The target is a DUF6881 domain-containing protein from Hyphomicrobiales. Its binding site spans several beta strands, a short loop between two of them, and a neighboring helical surface.

Target sequence: MVKSYKNRLGVTYYLPDFGPPARWLMSVTPGGADLPTLYYFECDAQNLGRRAIHIYADGRMLLAYPGGLDGDHLPEGELPTVEEAEHDGLQTREIAKAEFDALWAALSRLEGTDELRAGG

The binder is a 124-residue nanobody that starts as: QVQLVESGGGLVQPGGSLRLSCAASGFLDSFIMMAWFRQAPGKEREGVSWLFVDSDFTTYVDSVKDRFTISRHNANNTVYLQMNMLKPEDTAIYYCAASDPNNRRLTYGNAYYWGQGTQVTVSS

In silico complex, binder last:
Amino acid sequence: MVKSYKNRLGVTYYLPDFGPPARWLMSVTPGGADLPTLYYFECDAQNLGRRAIHIYADGRMLLAYPGGLDGDHLPEGELPTVEEAEHDGLQTREIAKAEFDALWAALSRLEGTDELRAGG
Amino acid sequence: QVQLVESGGGLVQPGGSLRLSCAASGFLDSFIMMAWFRQAPGKEREGVSWLFVDSDFTTYVDSVKDRFTISRHNANNTVYLQMNMLKPEDTAIYYCAASDPNNRRLTYGNAYYWGQGTQVTVSS
Repeated sequence: MVKSYKNRLGVTYYLPDFGPPARWLMSVTPGGADLPTLYYFECDAQNLGRRAIHIYADGRMLLAYPGGLDGDHLPEGELPTVEEAEHDGLQTREIAKAEFDALWAALSRLEGTDELRAGG
Repeated sequence: QVQLVESGGGLVQPGGSLRLSCAASGFLDSFIMMAWFRQAPGKEREGVSWLFVDSDFTTYVDSVKDRFTISRHNANNTVYLQMNMLKPEDTAIYYCAASDPNNRRLTYGNAYYWGQGTQVTVSS
């Protein structure tokens, strides 16, 4: 089943049905004020990103997942493979599940029942 | 309130080593992440290395992987960057940064505490 999400501007995004997690990826980019410098992804066997962590050069750390509101989006399509990313000059590598899960758990626990936004 | 003070920069020949230190005014365990950034003249500040405090997992930009090592020593509230096999392109001001739960999700502005920076110059 395709699930939809709506941002503050009324734009609807559609996410596919994800398979079970199969690999974990990390990318490093130059970043920018409005762009992450680190991307962590949990992907299924088709390289659809089912969870993501975005770390910005200014220190913001945001989670992207189905049902997250007003947070960062998951990609709607397949992520490049490590080989495709390297061909395009991107710094992407596969990481251990434990590395992804540890960071996710730390950031998720801090949310409790609160939204992943500015606020006390 | 949180203060970070870098030290250990200097002039070094290509192939040399330096160890940068970042002394924090609080307990390191109160942060989510410690990081080193660098800024070369005329360029944007870029991330170099990150240490996730809860798990001790480390991450590096590919250009420094296997040459730089981030580590921490809780007893003196200090984070280190060991820099080996230095190259002229590593020349920059190096900044220590820290992120904690209260700052991680701002809608705008800077979510890091920053140090003042320490100069590293790699020149023959």

The structures, and every verdict on whether binding rises, falls or holds, are computed rather than measured. Residues are numbered sequentially along each chain, not by an antibody scheme. Each trial mutates the best design so far and is compared with it.

Does Phe57Thr strengthen, weaken or preserve binding? In the binder's CDR2 loop, Phe57 rests against the target's Ala98, Glu99 and Ala102. Binding weakens greatly, by this estimate, and the variant cannot be placed reliably on the target. In this setting, threonine may be too small to replace the ring's contact with the helix.

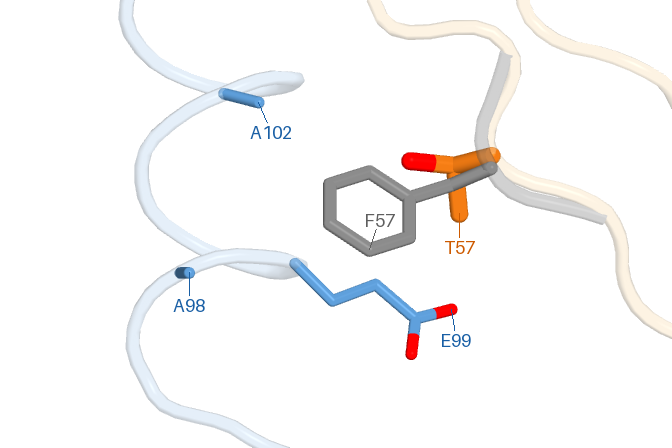
Phe57Thr, with the old side chain in gray, the new one in orange, and target residues Ala98, Glu99 and Ala102 in blue. In every panel, a dashed line is a polar contact in that particular model; the text follows the consensus of the predictions, so the two can differ.

Consider Phe52Trp + Phe57His + Arg105Phe. Besides Phe57's helix contacts, Phe52 meets target Tyr40, Ile55 and Leu103, and Arg105 in CDR3 meets target Glu115 and Leu116. Does the set raise, lower or preserve binding? It sharply lowers predicted binding. No dependable bound structure emerges, and no single mutation can be blamed.

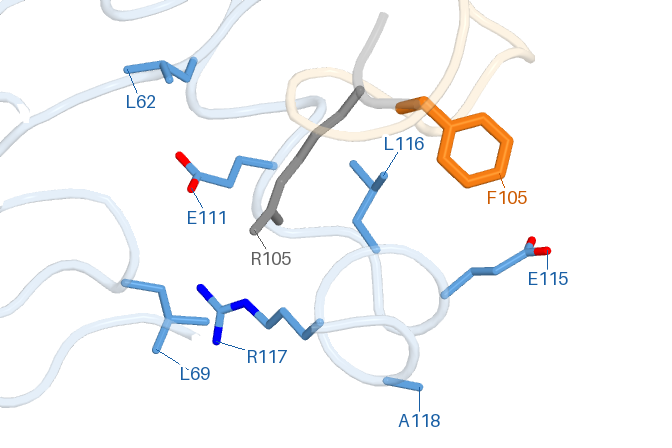
Arg105Phe, with target Glu111, Glu115 and Leu116.

How would binding shift with Trp50Met + Leu106Asp + Tyr112Asn? Trp50 covers target Val28, Thr37 and Leu38, Leu106 grazes target Arg60, and Tyr112 lies along target Ala57 to Gly59, sharing a backbone hydrogen bond with Asp58. It would likely weaken a great deal. The binding geometry becomes uncertain, perhaps because two broad aromatic surfaces disappear together.

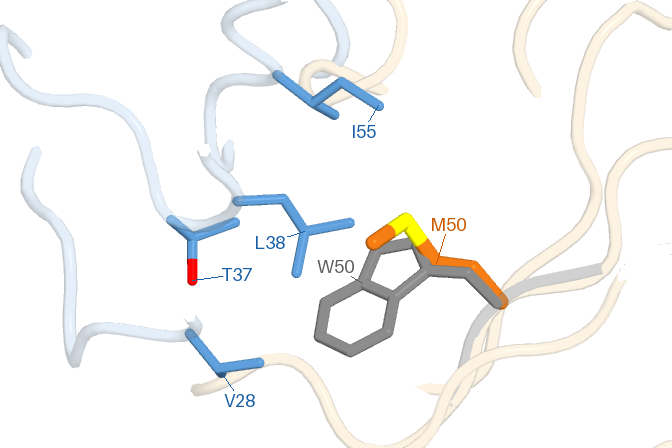
Trp50Met, with target Val28, Thr37 and Leu38.

What is the impact of Ile32Leu + Met33Gln + Leu106Ile? In CDR1, Ile32 touches target Met61 and Leu107, and Met33 touches target Ile55 and Met61; Leu106 in CDR3 only skims the target. Computed binding strength decreases steeply, with no convincing complex. A polar glutamine in a greasy patch is one possible cause.

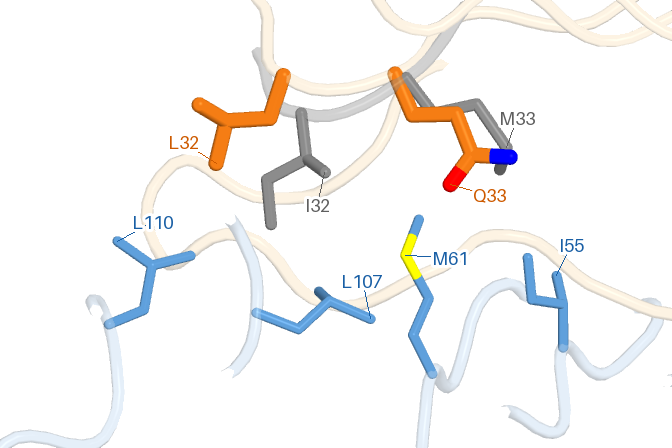
Ile32Leu + Met33Gln, with target Ile55, Met61 and Leu107.

True or false: Ile32Val + Asp54Met + Ser99Asn costs some binding? Ile32 sits on target Met61 and Leu107, while Asp54 brushes target Ala106 and Arg109, and Ser99 brushes target Gly59 and Met61. True, much of the predicted binding is lost. Valine may fill the space less well, but there is no trustworthy structure to check.

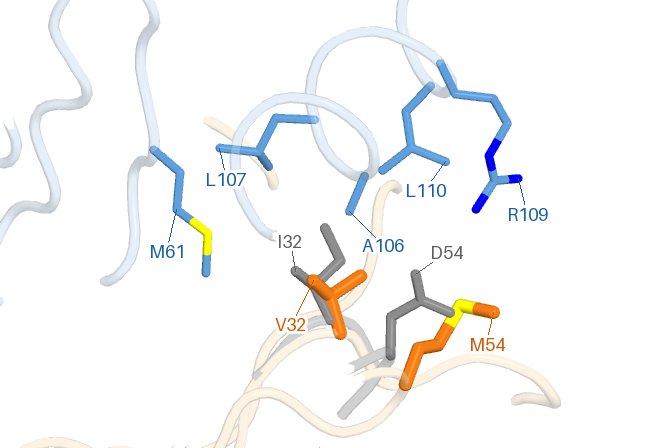
Ile32Val + Asp54Met, with target Met61, Ala106, Leu107 and Arg109.

Does Phe52Tyr + Pro101Leu + Gly109His reduce the binder's hold? Phe52 nestles among target Tyr40, Ile55 and Leu103, Pro101 meets target Leu110, and Gly109 just reaches target Asp58. Yes, the modelled hold is greatly reduced, and the binder finds no clear position. All three replacements add bulk, so crowding is plausible.

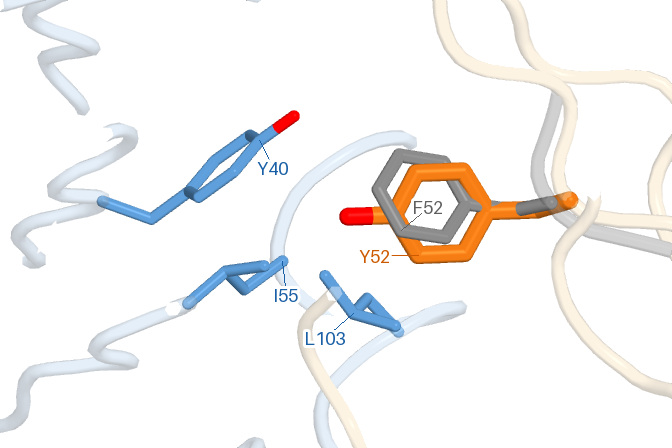
Phe52Tyr, with target Tyr40, Ile55 and Leu103.

What is your best estimate for Phe57His + Arg104Asp + Tyr112Ile? Phe57 contacts the target's helix and Tyr112 its short loop. Arg104 hydrogen-bonds to the backbone of target Met61, leans on Leu107 and forms a salt bridge with Glu111. Binding weakens severely, by this estimate, leaving no reliable complex. Putting a negative aspartate near target Glu111 could contribute.

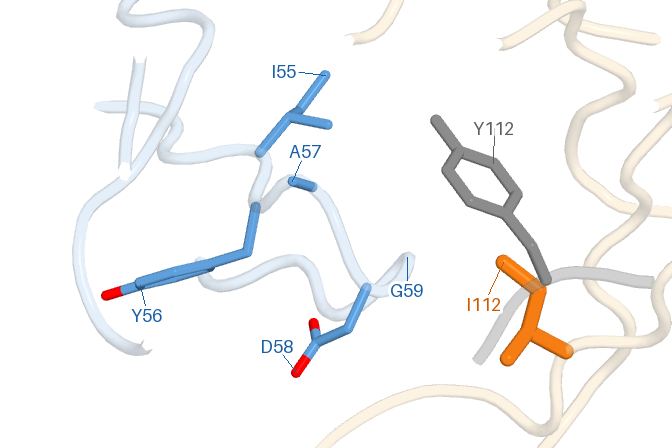
Tyr112Ile, with target Ala57, Asp58 and Gly59.

Consider Arg104Gln + Arg105Tyr + Leu106Lys. These CDR3 neighbors supply the salt bridge to target Glu111, contact with target Glu115 and Leu116, and a light touch on target Arg60. Does binding rise, fall or hold? It is predicted to fall a long way. The new contacts are unresolved, though neutral glutamine cannot keep a salt bridge.

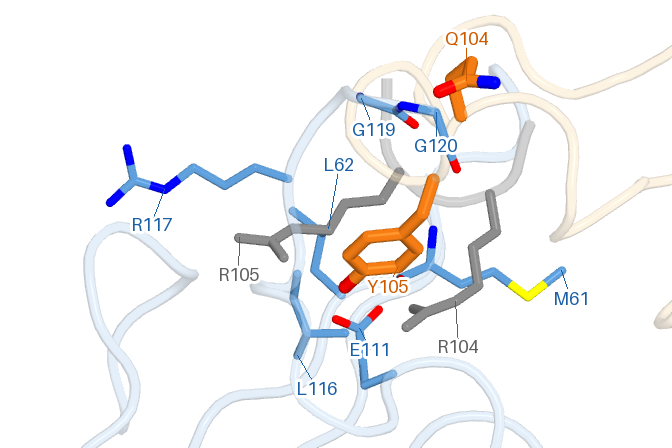
Arg104Gln + Arg105Tyr, with target Met61, Glu111 and Leu116.

How would binding shift with Arg105His alone, replacing the side chain that lies against target Glu115 and Leu116? It would likely weaken greatly, and the binder has no settled placement. This version of the nanobody may depend on arginine's reach or charge.

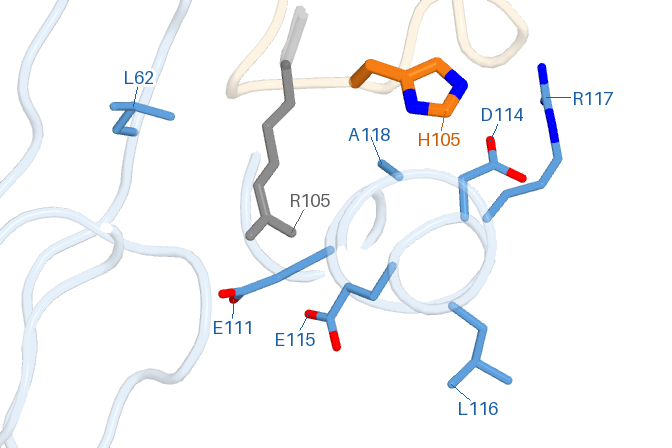
Arg105His, with target Glu111, Glu115 and Leu116.

What does Arg105Trp do, offering a large ring to the same target Glu115 and Leu116? Predicted binding strength decreases sharply, again without a credible complex. Bulk alone seems no substitute for arginine here, and the starting sequence remains the best design so far.

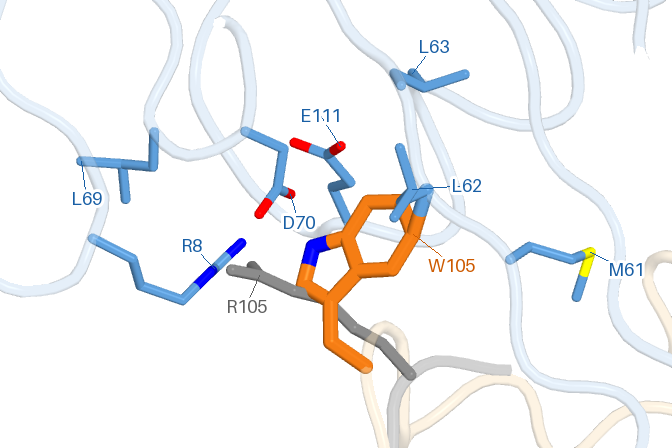
Arg105Trp, with target Leu62, Leu69 and Glu111.

True or false: Phe52Ile + Asp54Val + Arg105His costs some binding? Phe52 contacts target Tyr40, Ile55 and Leu103, Asp54 skims target Ala106 and Arg109, and Arg105 meets target Glu115 and Leu116. False; predicted binding improves, and all three mutations are carried forward.

Ile52 keeps target Leu103, and Val54 settles against target Ala102. His105 only grazes target Arg60 and Leu62, while Pro101 loses target Leu110. Since Arg105His fares badly alone, one or both CDR2 changes probably make the difference, perhaps by fitting branched, nonpolar side chains to the helix.

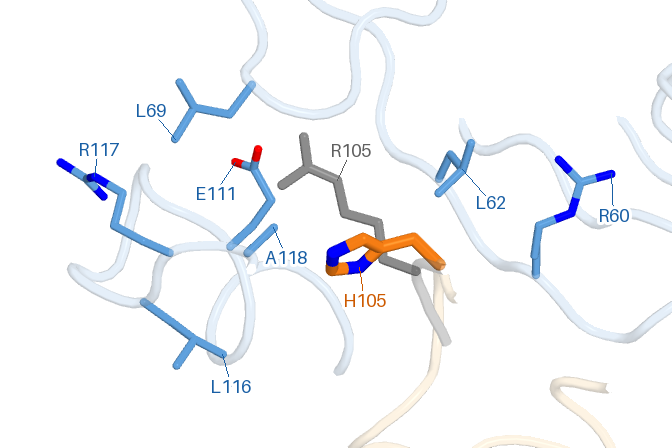
Arg105His, with target Arg60, Leu62 and Glu111.

Does Ala111Gly loosen the hold? Ala111 shares a backbone hydrogen bond with target Asp58 and rests on target Gly59 and Arg60. No, the computed hold is about the same. Glycine touches those three residues only faintly, so the contacts do not explain the tolerance. The best design so far keeps alanine.

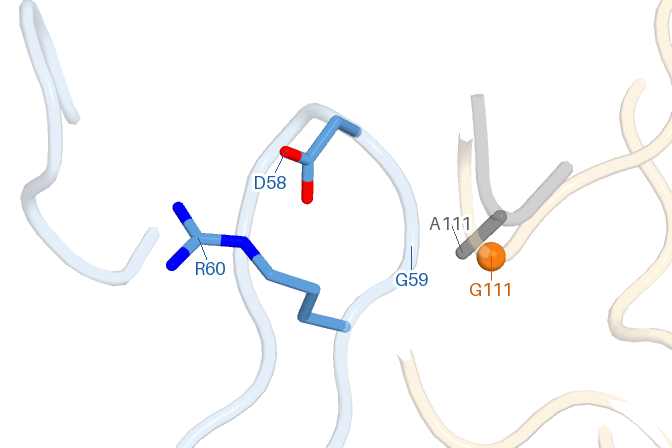
Ala111Gly, with target Asp58, Gly59 and Arg60.

Does Phe57Thr strengthen, weaken or preserve binding in the current design, where Phe57 rests only on target Glu99? It strengthens binding, by this estimate, and is kept.

Thr57 stays against target Glu99 and adds a hydrogen bond to it. The binder's Ser55 now meets that glutamate too, and Val54 gains target Leu103 and Ala106. The same mutation is very damaging in the starting design, so the three intervening changes may have repositioned CDR2 to suit a small hydroxyl-bearing residue.

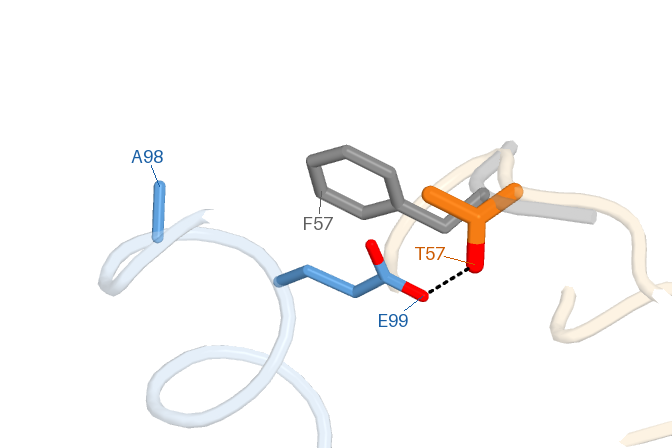
Phe57Thr, with target Ala98 and Glu99.

Consider Ser55Thr + Gly109Ser + Tyr112Val. Ser55 touches target Glu99, Gly109 brushes target Asp58 and Arg60, and Tyr112 lines target Ala57 to Gly59. Does the set raise, lower or preserve binding? It greatly lowers predicted binding.

Thr55 keeps its contact, and Ser109 has no steady partner. Val112 loses target Ala57, Ala111 loses target Gly59, and both lose their backbone hydrogen bonds to target Asp58. New contacts from Trp50 to target Thr37 and Trp114 to target Asp58 apparently cannot compensate.

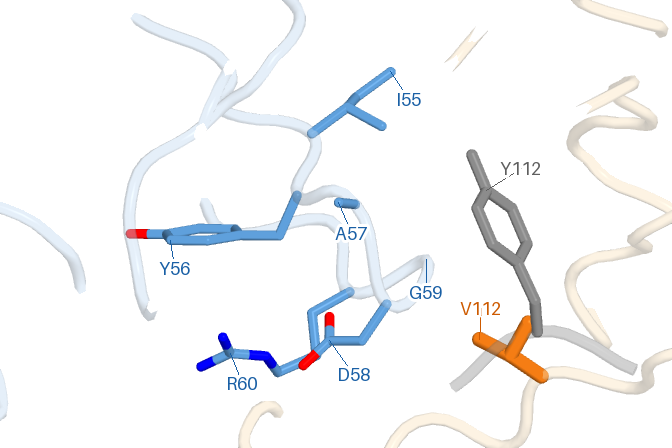
Tyr112Val, with target Ala57, Asp58 and Gly59.

How would binding shift with Tyr112Gln alone, at the residue that covers the target's short loop and bonds to its Asp58 backbone? It would likely weaken a great deal. Gln112 retains only target Gly59, Ala111 slips off that glycine, and both backbone bonds to target Asp58 vanish. The tyrosine ring probably holds this stretch of CDR3 where the backbones can pair.

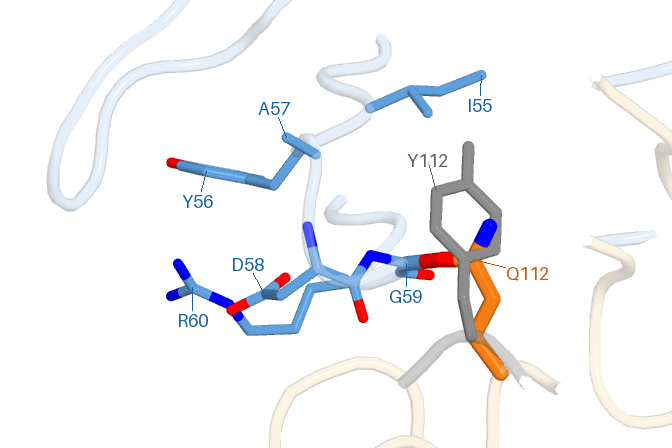
Tyr112Gln, with target Ala57, Asp58 and Gly59.

What is the impact of Thr57Gln + Ser99Tyr + Tyr108Lys? Thr57 hydrogen-bonds to target Glu99, while the binder's Ser99 and Tyr108 lightly touch target Met61 and Arg60, respectively. Computed binding strength decreases steeply, with no reliable placement. Losing threonine's fit, crowding by tyrosine, or repulsion between lysine and target Arg60 could each contribute.

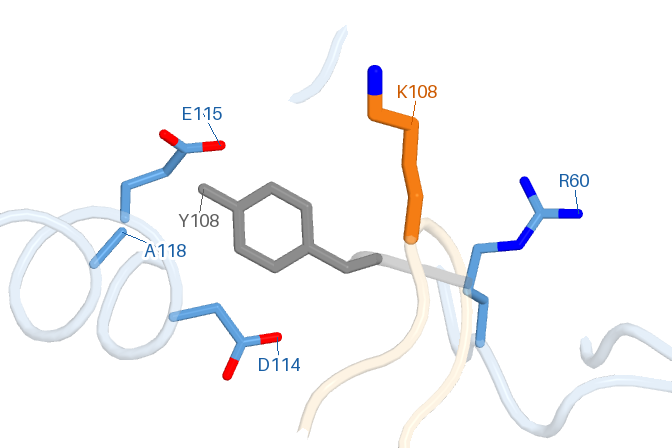
Tyr108Lys, with target Arg60, Asp114 and Glu115.

True or false: Asn103Val + Gly109Tyr + Tyr112Ser costs some binding? Asn103 has no lasting target contact, Gly109 skims target Asp58 and Arg60, and Tyr112 covers the target's short loop. True, the predicted loss is large. The bound arrangement is unclear, but the result matches the other trials that remove Tyr112.

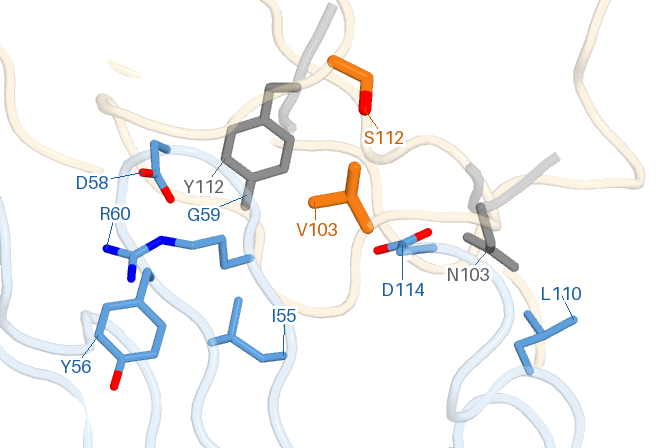
Asn103Val + Tyr112Ser, with target Asp58, Gly59 and Leu110.

Does Met33Leu + Asn102Glu + Leu106Ser reduce the hold? Met33 sits on target Ile55 and Met61, and Asn102 has no steady partner. Leu106 by now touches target Leu110 and shares a backbone hydrogen bond with target Met61. No, the modelled hold becomes firmer, and the mutations are kept.

Leu33 retains both contacts, Glu102 stays unengaged, and Ser106 gives up leucine's contacts, merely brushing target Arg60. His105 gains contact with target Glu111. Leu33 may fit the hydrophobic patch better, or CDR3 may settle more favorably, but the trial cannot separate these effects.

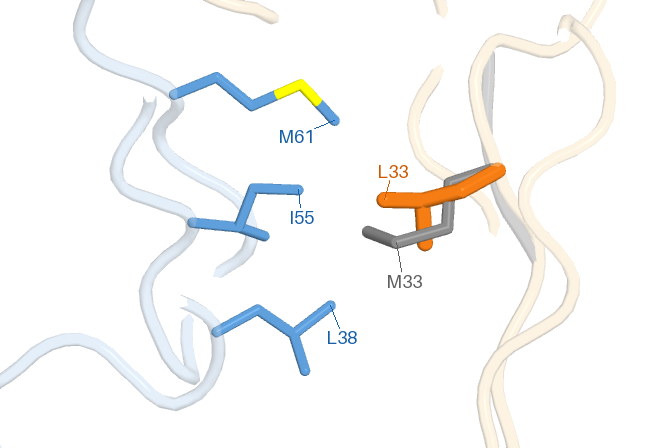
Met33Leu, with target Leu38, Ile55 and Met61.

That makes the overall best design Met33Leu + Phe52Ile + Asp54Val + Phe57Thr + Asn102Glu + Arg105His + Leu106Ser. Its interface is modelled with confidence, and it is predicted to bind far better than the start.

Final sequence: QVQLVESGGGLVQPGGSLRLSCAASGFLDSFILMAWFRQAPGKEREGVSWLIVVSDTTTYVDSVKDRFTISRHNANNTVYLQMNMLKPEDTAIYYCAASDPENRHSTYGNAYYWGQGTQVTVSS

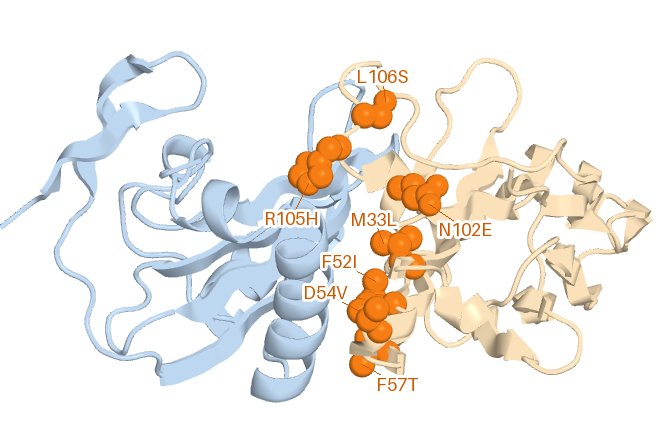
The final complex, with the target in pale blue, the binder in pale orange, and side chains that differ from the start as orange spheres.

So what does this target want? The predictions favor a hydrophobic center: binder Ile32 and Leu33 over target Ile55, Met61 and Leu107, Trp50 on target Val28 and Leu38, and compact, branched Ile52 and Val54 against the target helix around Leu103. These positions change only in groups, so their individual preferences are tentative.

Around that center, they favor polar partners. Binder Thr57 hydrogen-bonds to target Glu99, while Arg104 and His105 engage target Glu111 through a salt bridge and a hydrogen bond. Binder Thr58, Thr59, Tyr60 and Asp62, never mutated here, add hydrogen bonds to target Arg93 and Gln91. At the target's short loop, they favor keeping binder Tyr112, whose ring appears to support backbone pairing with target Asp58; alanine and glycine both serve at binder position 111.

The predictions argue against removing that tyrosine and, less directly, against a polar residue at binder position 33, a larger ring at 52 or a negative charge at 104. They also warn against judging a mutation out of context: Phe57Thr and Arg105His each badly hurt the starting design, yet both belong to the best one.